Substitutions in a minibinder against an Imm10 family immunity protein

How does a small protein hold on to a surface where acidic side chains lie among hydrophobic and aromatic ones? Covering the oily groups is favorable, but covering a carboxylate costs it the water around it. This site on a Streptomyces Imm10 family immunity protein poses that problem to a helical minibinder of 70 residues. Every structure and binding effect described here is computed, and none is measured.

Target sequence: MADRSMPYWTIRHVEIREAVPGQTFTVFLLENDGEDARYFDLQRMLAEPGPQEIDLELDSYCIVSESEGVDYGGLAEVTMLPGRLALHFRPEAVEELELPSEEISLGIDPGIDVHELWAGMQRVLTYGNHLKVPAMRFIRPSEGEAAL

Starting binder: MELLETQKKIVLGFRARKDNPSHPNKLHEDLAEALEAGEIDVDDIEDLRDFPLDPDLRAELQEFIDLVKQ

This is the structural model for those sequences.
């Protein structure tokens, strides 16, 4: 079922890769391939956090947005819906990333492989500090049931 | 050792962008903005340089300190 609300923006490009080979892994969500594209870059280290990372609270996944803001461990919930990615941010992340709301809904271009995207997101967002790992749900369309 | 909230944010930003071609280095801009806003002073930047976190960060902090003290 189509959702009447407008998404904040629509994911048209996704990059899932080791941004620095052997060191960092990223899931990069982009509105388009232009220079002014809005984006969320979700990053993790490949190595386990060490004591210094833990002491400095660098022991979580990282989020960078087009505002050039940075936040660590700032997602409370992530829900994959048909055609939509619903993100619920902690209040601190809203300020750091200059978001209009704690709840952000992104459209997903039909050409995006949502299972590959979801797998990449799970890999990033479960990294490190367990207290910062969001609740993650994948909601499948049901026959005869309205989408959320 | 404990860092000020602004010092922590500077470290976090540096780490998020380090060697990542998608995100240009903003360390000097972040430091200049924090100084102008009164969130830190040059002594706070020197304290951060002397905290043994990352050699690349230390080198860039020293470069910034040298520029500000000219």
């Amino acid at each position: 079922m189509a959702d009447r609300s407008m998404p904040y923006w629509t994911i048209r490009h996704v990059e899932i890769r080791e941004a620095v080979p052997g060191q960092t892994f990223t899931v990069f969500l982009l509105e388009n391939d232009g220079e002014d594209a809005r984006y969320f870059d979700l990053q993790r280290m490949l190595a386990e956090p060490g004591p210094q990372e833990i002491d400095l609270e660098l022991d979580s996944y990282c989020i960078v947005s087009e505002s050039e803001g940075v936040d660590y461990g700032g997602l409370a919930e992530v829900t994959m819906l048909p055609g939509r990615l619903a993100l619920h941010f902690r209040p601190e992340a809203v300020e750091e990333l200059e978001l209009p709301s704690e709840e952000i809904s992104l459209g997903i271009d039909p050409g995006i492989d949502v299972h590959e995207l979801w797998a990449g997101m799970q890999r990033v967002l479960t990294y490190g500090n367990h207290l910062k790992v969001p609740a993650m749900r994948f909601i499948r369309p049901s026959e005869g049931e309205a989408a959320l | 050792m404990e860092l000020l909230e602004t010092q922590k944010k500077i470290v976090l930003g540096f780490r998020a962008r380090k060697d990542n071609p998608s995100h240009p280095n903003k360390l000097h801009e972040d430091l200049a903005e924090a100084l102008e806003a009164g969130e830190i002073d040059v002594d706070d930047i020197e304290d951060l340089r002397d905290f043994p976190l990352d050699p690349d960060l230390r080198a860039e902090l020293q470069e910034f300190i040298d520029l500000v003290k000219q």

Each mutant is made from the best design so far, initially the starting binder, and its substitutions carry forward only if it ranks higher.

Is the binder with K9H, H23Y and L53Y predicted to be weaker or stronger? Weaker. In the starting binder, K9 on the first helix forms a salt bridge with target E96, and loop residue L53 rests on target L56. Binder H23, also in a loop, lies against target Y39, D41 and V64 and hydrogen bonds to D41. The mutant cannot be placed reliably. Losing the charge at 9 or enlarging the ring at 23 could be responsible, but the effects cannot be separated.

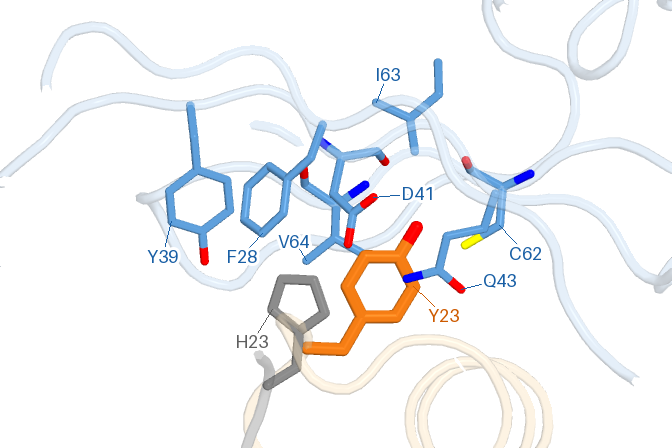
H23Y is overlaid on the earlier pose near target Y39, D41 and V64, with the old side chain gray, the new one orange and target residues blue. The close-ups each come from a single predicted structure, whose polar contacts are dashed; the text counts only contacts that most of the models share.

Is R17M predicted to improve on the best design so far? No, it is a step backward. Binder R17, on the first helix, hydrogen bonds to the backbone of target E68. Methionine has neither arginine's side-chain donors nor its charge, which probably matters beside an acidic residue, although the mutant's position on the target is uncertain.

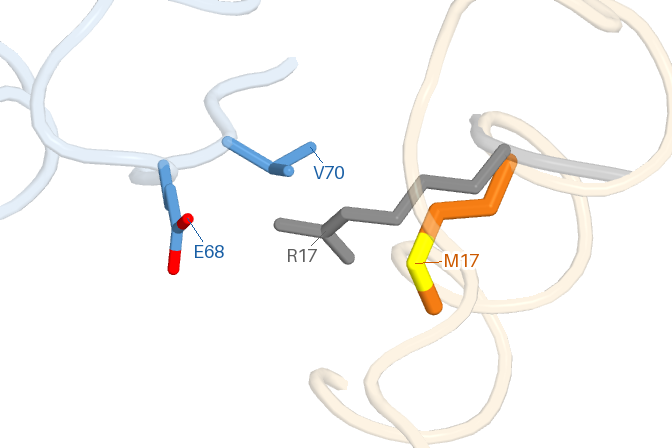
R17M is overlaid on the earlier pose beside target E68 and V70.

Which binds more strongly, the mutant with L12N, A16V and P21Y or the best design so far? The best design so far, by prediction. On its first helix, L12 touches target L58 and Y72, while A16 sits against target V70 and makes a backbone hydrogen bond to target Q43. Binder loop residue P21 only grazes target A19. No dependable arrangement emerges for the mutant. Branched valine may crowd position 16, though either companion could contribute.

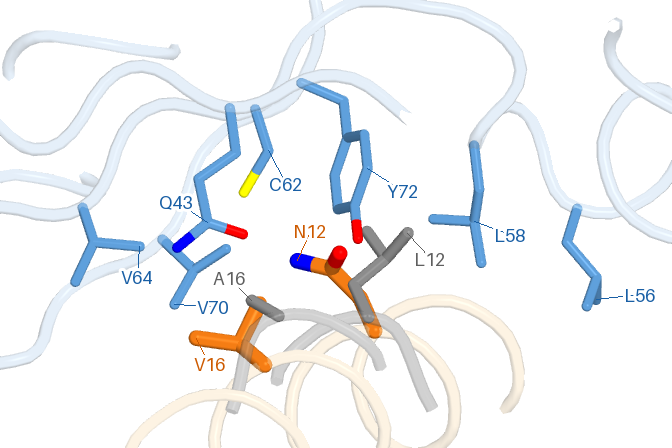
A16V and L12N are shown with target Q43, L58, V70 and Y72.

Is the D19A mutant a stronger binder? Yes, it is predicted to be far stronger. Binder D19, at the end of the first helix, only brushes target V20, whereas alanine settles against target T24 and makes a backbone hydrogen bond to it. The adjoining loop gains contacts too: binder N20 meets target A19 and D41, and binder P21 rests on target A19. Removing a carboxylate plausibly lets this segment approach an acidic surface more closely. D19A is carried forward.

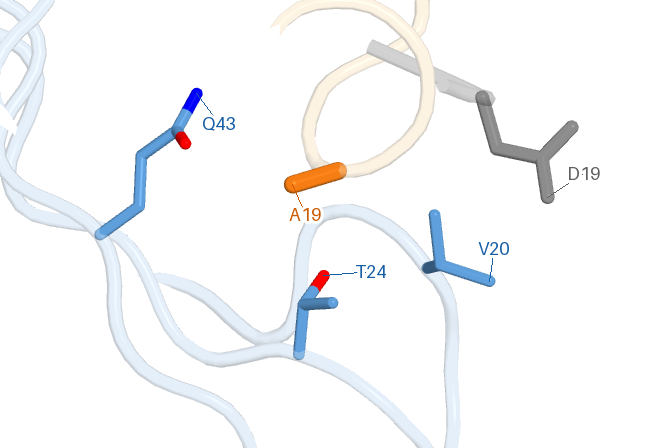
D19A is shown near target V20, T24 and Q43, with the old binder overlaid on the new pose.

Do K8G, L12K and N20I make a better binder than the best design so far? No, a much poorer one is predicted, with no trustworthy placement. Beforehand, binder K8 lies on target L56, binder L12 on target L58 and Y72, and binder N20 hydrogen bonds to target D41. Glycine removes a side chain and may loosen the helix, lysine brings charge to a hydrophobic patch, and isoleucine lacks asparagine's amide. Any of these could hurt.

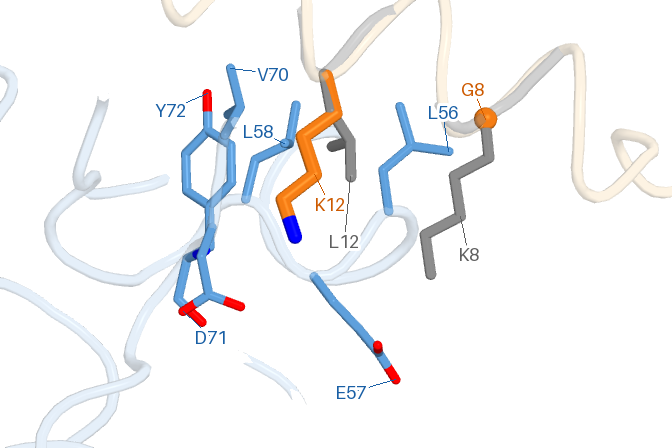
L12K and K8G are overlaid on the earlier pose near target L56, E57, L58 and Y72.

Weaker or stronger: the binder with R15K, A16L and A19Q? Far weaker, in the prediction. Binder R15 forms a salt bridge with target E53 and leans on target L58, while the alanines at 16 and 19 lie against target V70 and T24. Lysine keeps the charge, so the extra bulk replacing the alanines is a reasonable suspect, but there is no reliable mutant complex to confirm it.

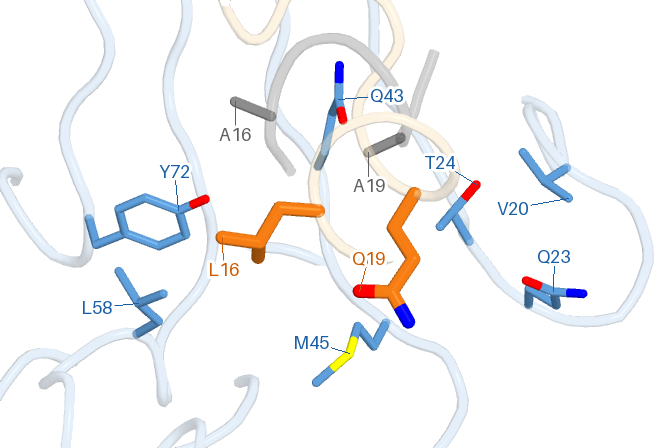
A19Q and A16L are shown with target V20, T24, Q43 and M45.

Would G13E, A16Y and A19F be expected to improve binding? No, they are a large step backward. All three replace tiny residues on the first helix: G13 skims target V70, and the two alanines make backbone hydrogen bonds to target Q43 and T24. The mutant's binding geometry is unresolved. Two aromatic rings and a carboxylate may simply keep the helix too far from the target's strands.

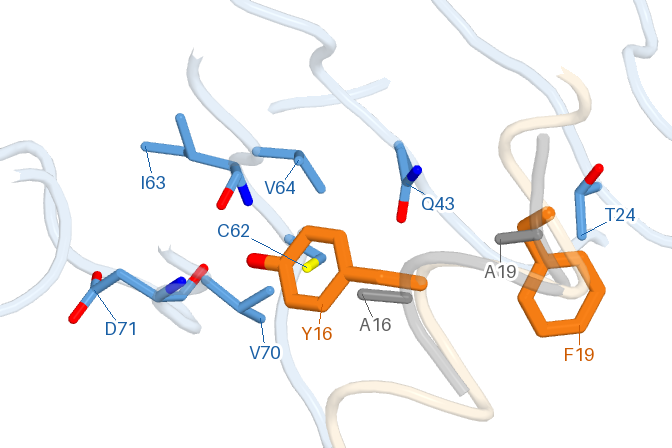
A16Y and A19F are overlaid on the earlier pose near target T24, Q43, V64 and V70.

How does the mutant with L12D, P21M and P52T rank against the best design so far? Far below it in predicted binding. The binder adopts a different pose, in which position 12 loses target L58 and Y72 and position 21 loses target A19 and V20. Binder loop residue P52 makes a backbone hydrogen bond to target Q52, but its replacement merely grazes target L58 and Y72. Aspartate seems ill suited to a hydrophobic patch among acids, though it is not tested alone.

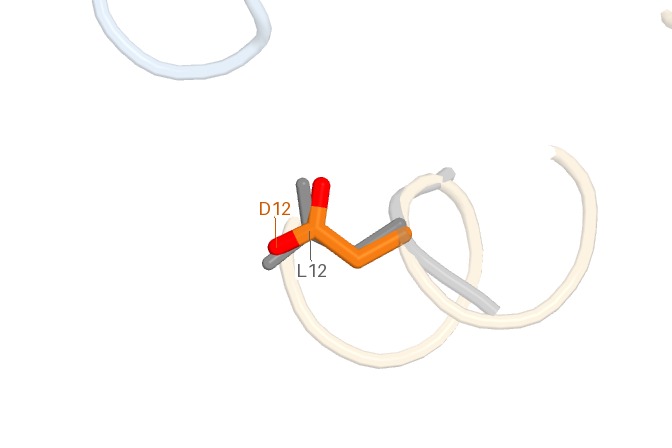
L12D is shown with the old binder overlaid on the new pose and no target residue close enough to draw.

Is the A16F mutant a stronger binder? No, it is predicted to be much weaker, and it finds no convincing position on the target. This substitution isolates position 16. Alanine fits against target V70 with a backbone hydrogen bond to target Q43, and so close an approach probably leaves no room for a phenyl ring. That reading also fits the mutants containing valine, leucine or tyrosine here.

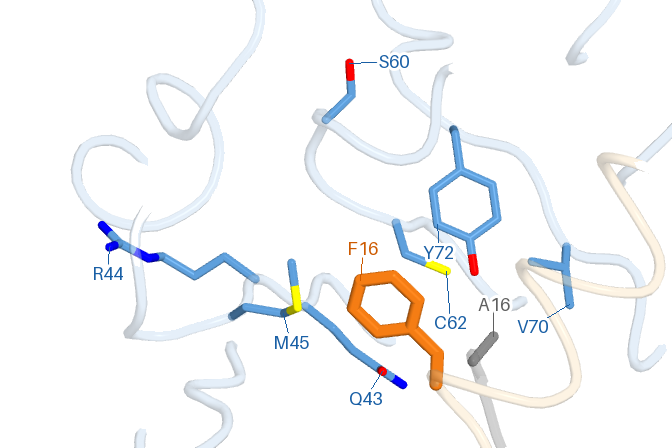
A16F is shown among target Q43, M45, C62, V70 and Y72.

Is the K18L version better than the best design so far? No, it is computed to be a poorer binder. At this first-helix position, lysine and leucine alike hardly reach target V20. Elsewhere, binder A19 gains contact with target Q43, but binder S22 leaves target F28 and binder E5 comes near the like charge of target E96. Those shifts, or the loss of a positive charge near an acidic target, may explain what the local contact does not.

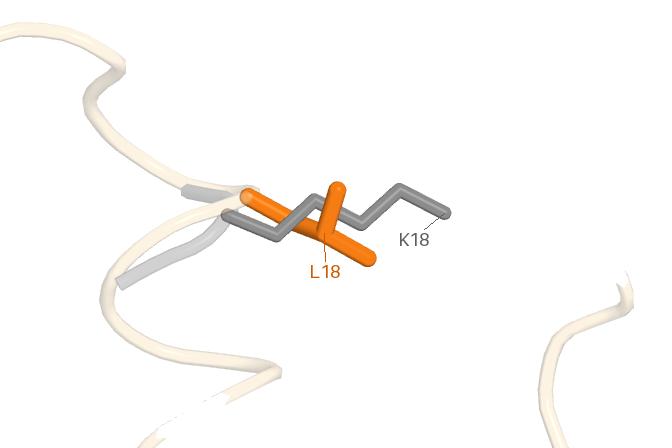
K18L is shown with no target residue close enough to draw.

Does P24V make the binder weaker or stronger? Far weaker, according to the prediction, with no well-defined complex. Binder P24 has only glancing contact with target E68, so contacts do not explain the size of the loss. Proline restricts the backbone and may hold the loop in a shape that presents neighboring H23 to the target.

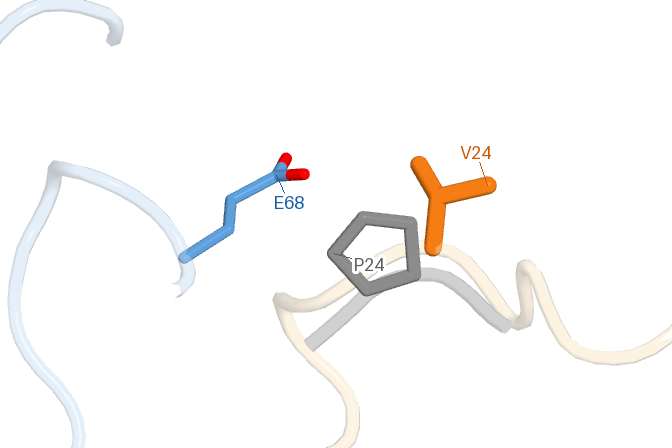
P24V is shown beside target E68.

Are K8L, K9M and S22A together predicted to be an improvement? No, they are a major setback. The binder shifts to another pose, and none of the new residues keeps a lasting contact. Gone are the contact of binder K8 with target L56, the salt bridge from binder K9 to target E96, and the contact of binder S22 with target F28. Removing two positive charges is a plausible cause, although the serine may matter too.

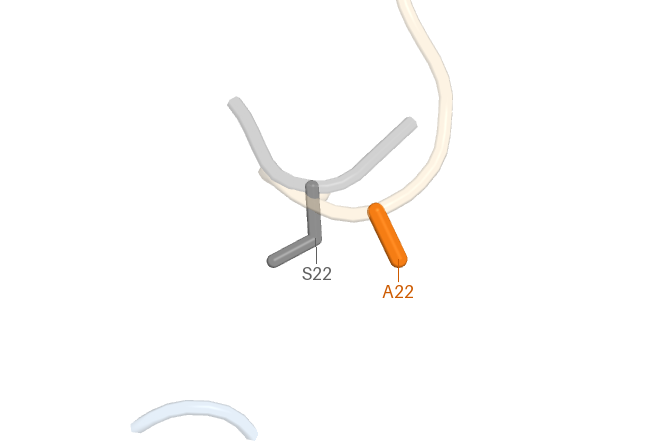
S22A is shown with the old binder overlaid on the new pose and no target residue within drawing range.

Which holds the target more strongly, A16G or the best design so far? Neither, as their predicted binding is about equal. Glycine gives up alanine's contact with target V70 but keeps the backbone hydrogen bond to target Q43 and adds one to target Y72. Binder R17 now rests on V70. Smallness appears to be the main requirement at 16, and with no clear gain, alanine stays.

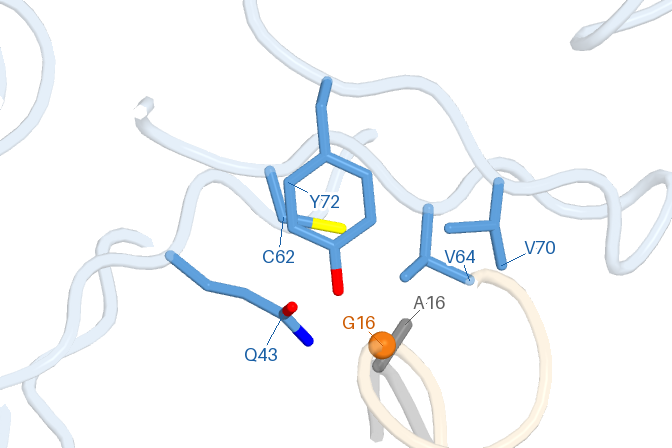
A16G is shown with target Q43, V70 and Y72.

Is the mutant with K8G, K9V and S22D a stronger binder? No, it is expected to be far weaker, and where it would sit is unclear. It removes the lysines that meet target L56 and E96, and puts a carboxylate where serine touches target F28. Each substitution makes the binder more negative, which probably suits this acidic surface poorly.

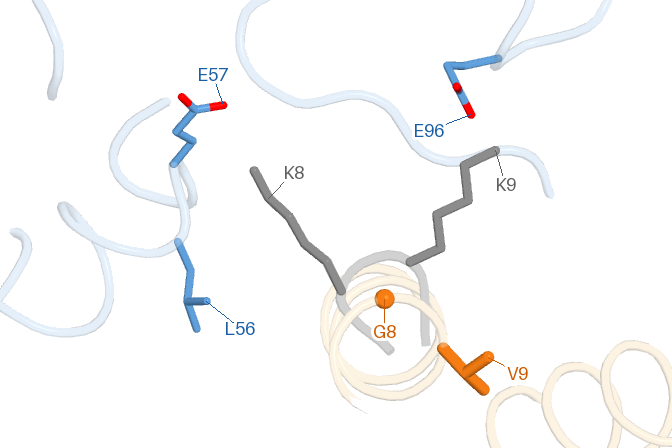
K8G and K9V are overlaid on the earlier pose near target L56, E57 and E96.

With D19A in place, does R17M give a better binder? No, the prediction is again poorer. In this background binder R17 only lightly touches target E68 and V70, and methionine makes no persistent contact. Such faint contacts explain little, but both comparisons are consistent with a useful positive charge near E68.

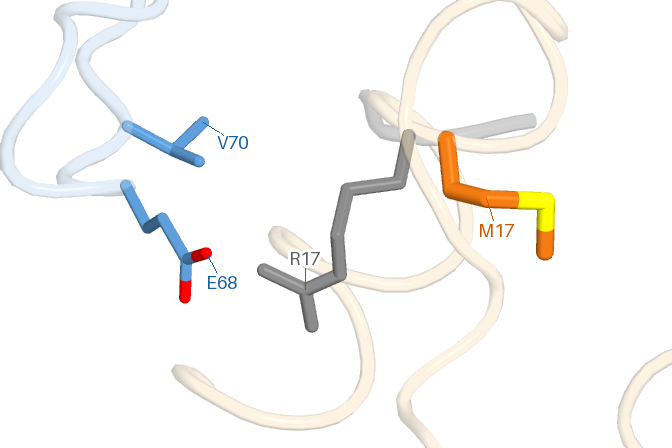
R17M is shown with target E68 and V70.

Weaker or stronger: the binder with L3V, R17I and P21I? Much weaker, as modelled. Binder L3, near the amino terminus, lies on target L56, binder R17 is close to target E68, and binder P21 covers target A19 and V20. The mutant cannot be positioned with confidence. Losing arginine's charge or proline's rigidity could account for the drop, but no single substitution can be blamed.

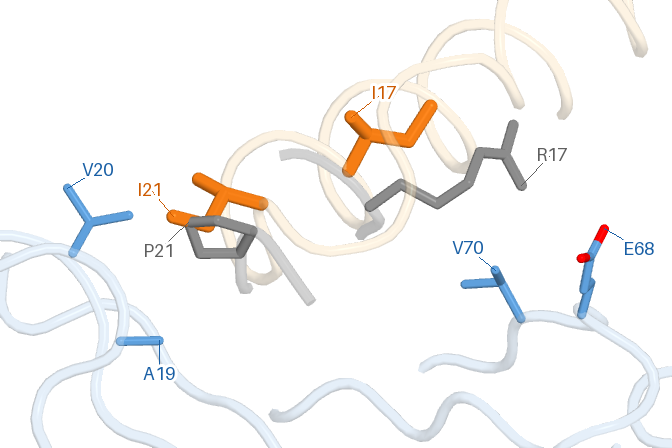
P21I and R17I are shown with target A19, V20, E68 and V70.

Are L12Q, F51Y and P52V predicted to improve on the best design so far? Yes, they are an improvement. Binder Q12 keeps leucine's contacts with target L58 and Y72, and adds a hydrogen bond to the backbone of target L56 and a backbone hydrogen bond to Y72. On the third helix, binder F51 only skims target Q52 and L56, whereas Y51 lies against both, hydrogen bonds to target D55 and makes a backbone hydrogen bond to Q52. Binder V52 loses proline's backbone hydrogen bond to target Q52, but binder L53 gains one, and binder V11 meets target L56.

Glutamine and tyrosine seem to add polar partners while preserving nonpolar contact, though the credit cannot be divided. All three substitutions are carried forward.

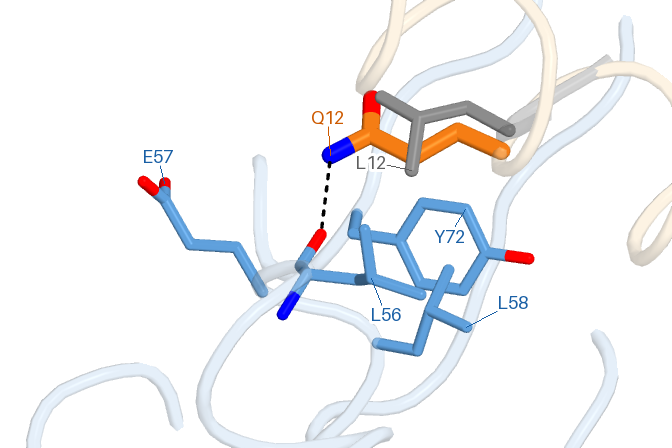
L12Q is shown with target L56, E57, L58 and Y72.

Which binds more strongly, L3A or the best design so far? Neither, since they are predicted to be roughly equivalent. Alanine loses leucine's contact with target L56 at little apparent cost, perhaps because binder V11 and Y51 also cover that residue. Leucine is retained.

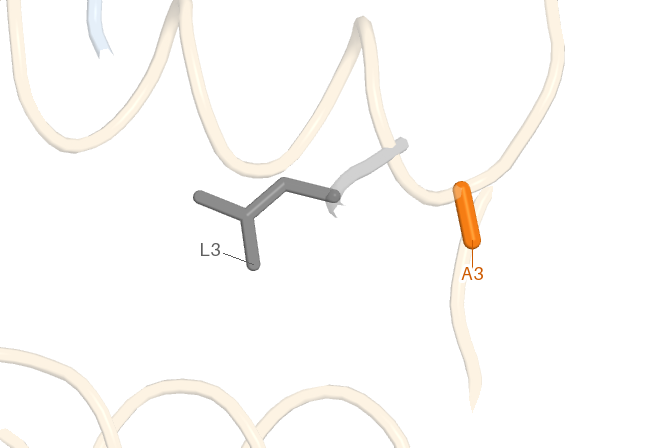
L3A is shown with the old binder overlaid on the new pose and no target residue near enough to draw.

Which design ranks best overall? The one carrying L12Q, D19A, F51Y and P52V, which is predicted to bind far better than the starting binder and has a confidently modelled interface.

Its sequence: MELLETQKKIVQGFRARKANPSHPNKLHEDLAEALEAGEIDVDDIEDLRDYVLDPDLRAELQEFIDLVKQ

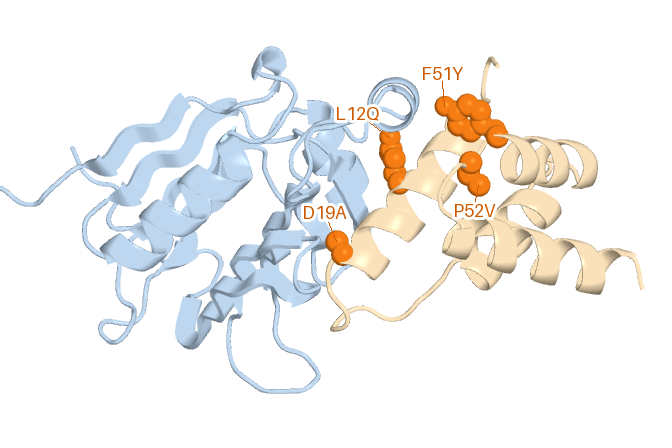
The whole final complex is shown with the target pale blue, the binder pale orange and the side chains that differ from the start as orange spheres.

What does this target want from a binder? The predictions favor a first helix with small side chains where it approaches the target's strands: alanine or glycine at 16, by target Q43 and V70, and alanine at 19, by target T24. They also favor keeping that helix's positive charges. Binder K8, K9 and R15 pair with target E57, E96 and E53, and binder R17 hydrogen bonds to the backbone of target E68, although only R17 and K18 among the basic residues are tested singly.

In the following loop, the favored design uses N20 and H23 to hydrogen bond to target D41, P21 to cover target A19 and V20, and S22 to touch target F28, and it keeps P24, probably for shape. Around target Q52, D55, L56 and L58, the predictions favor side chains that both pack and hydrogen bond, namely glutamine at 12 and tyrosine at 51, tested only together with valine at 52. Binder L3 can be shortened to alanine with little change.

The predictions argue against bulk at 16, aspartate at 19, valine at 24 and hydrophobic replacements for R17 or K18. Less certainly, because the evidence comes from combined substitutions, they also disfavor a charge at 12, large residues at 19 and loss of the lysines at 8 and 9.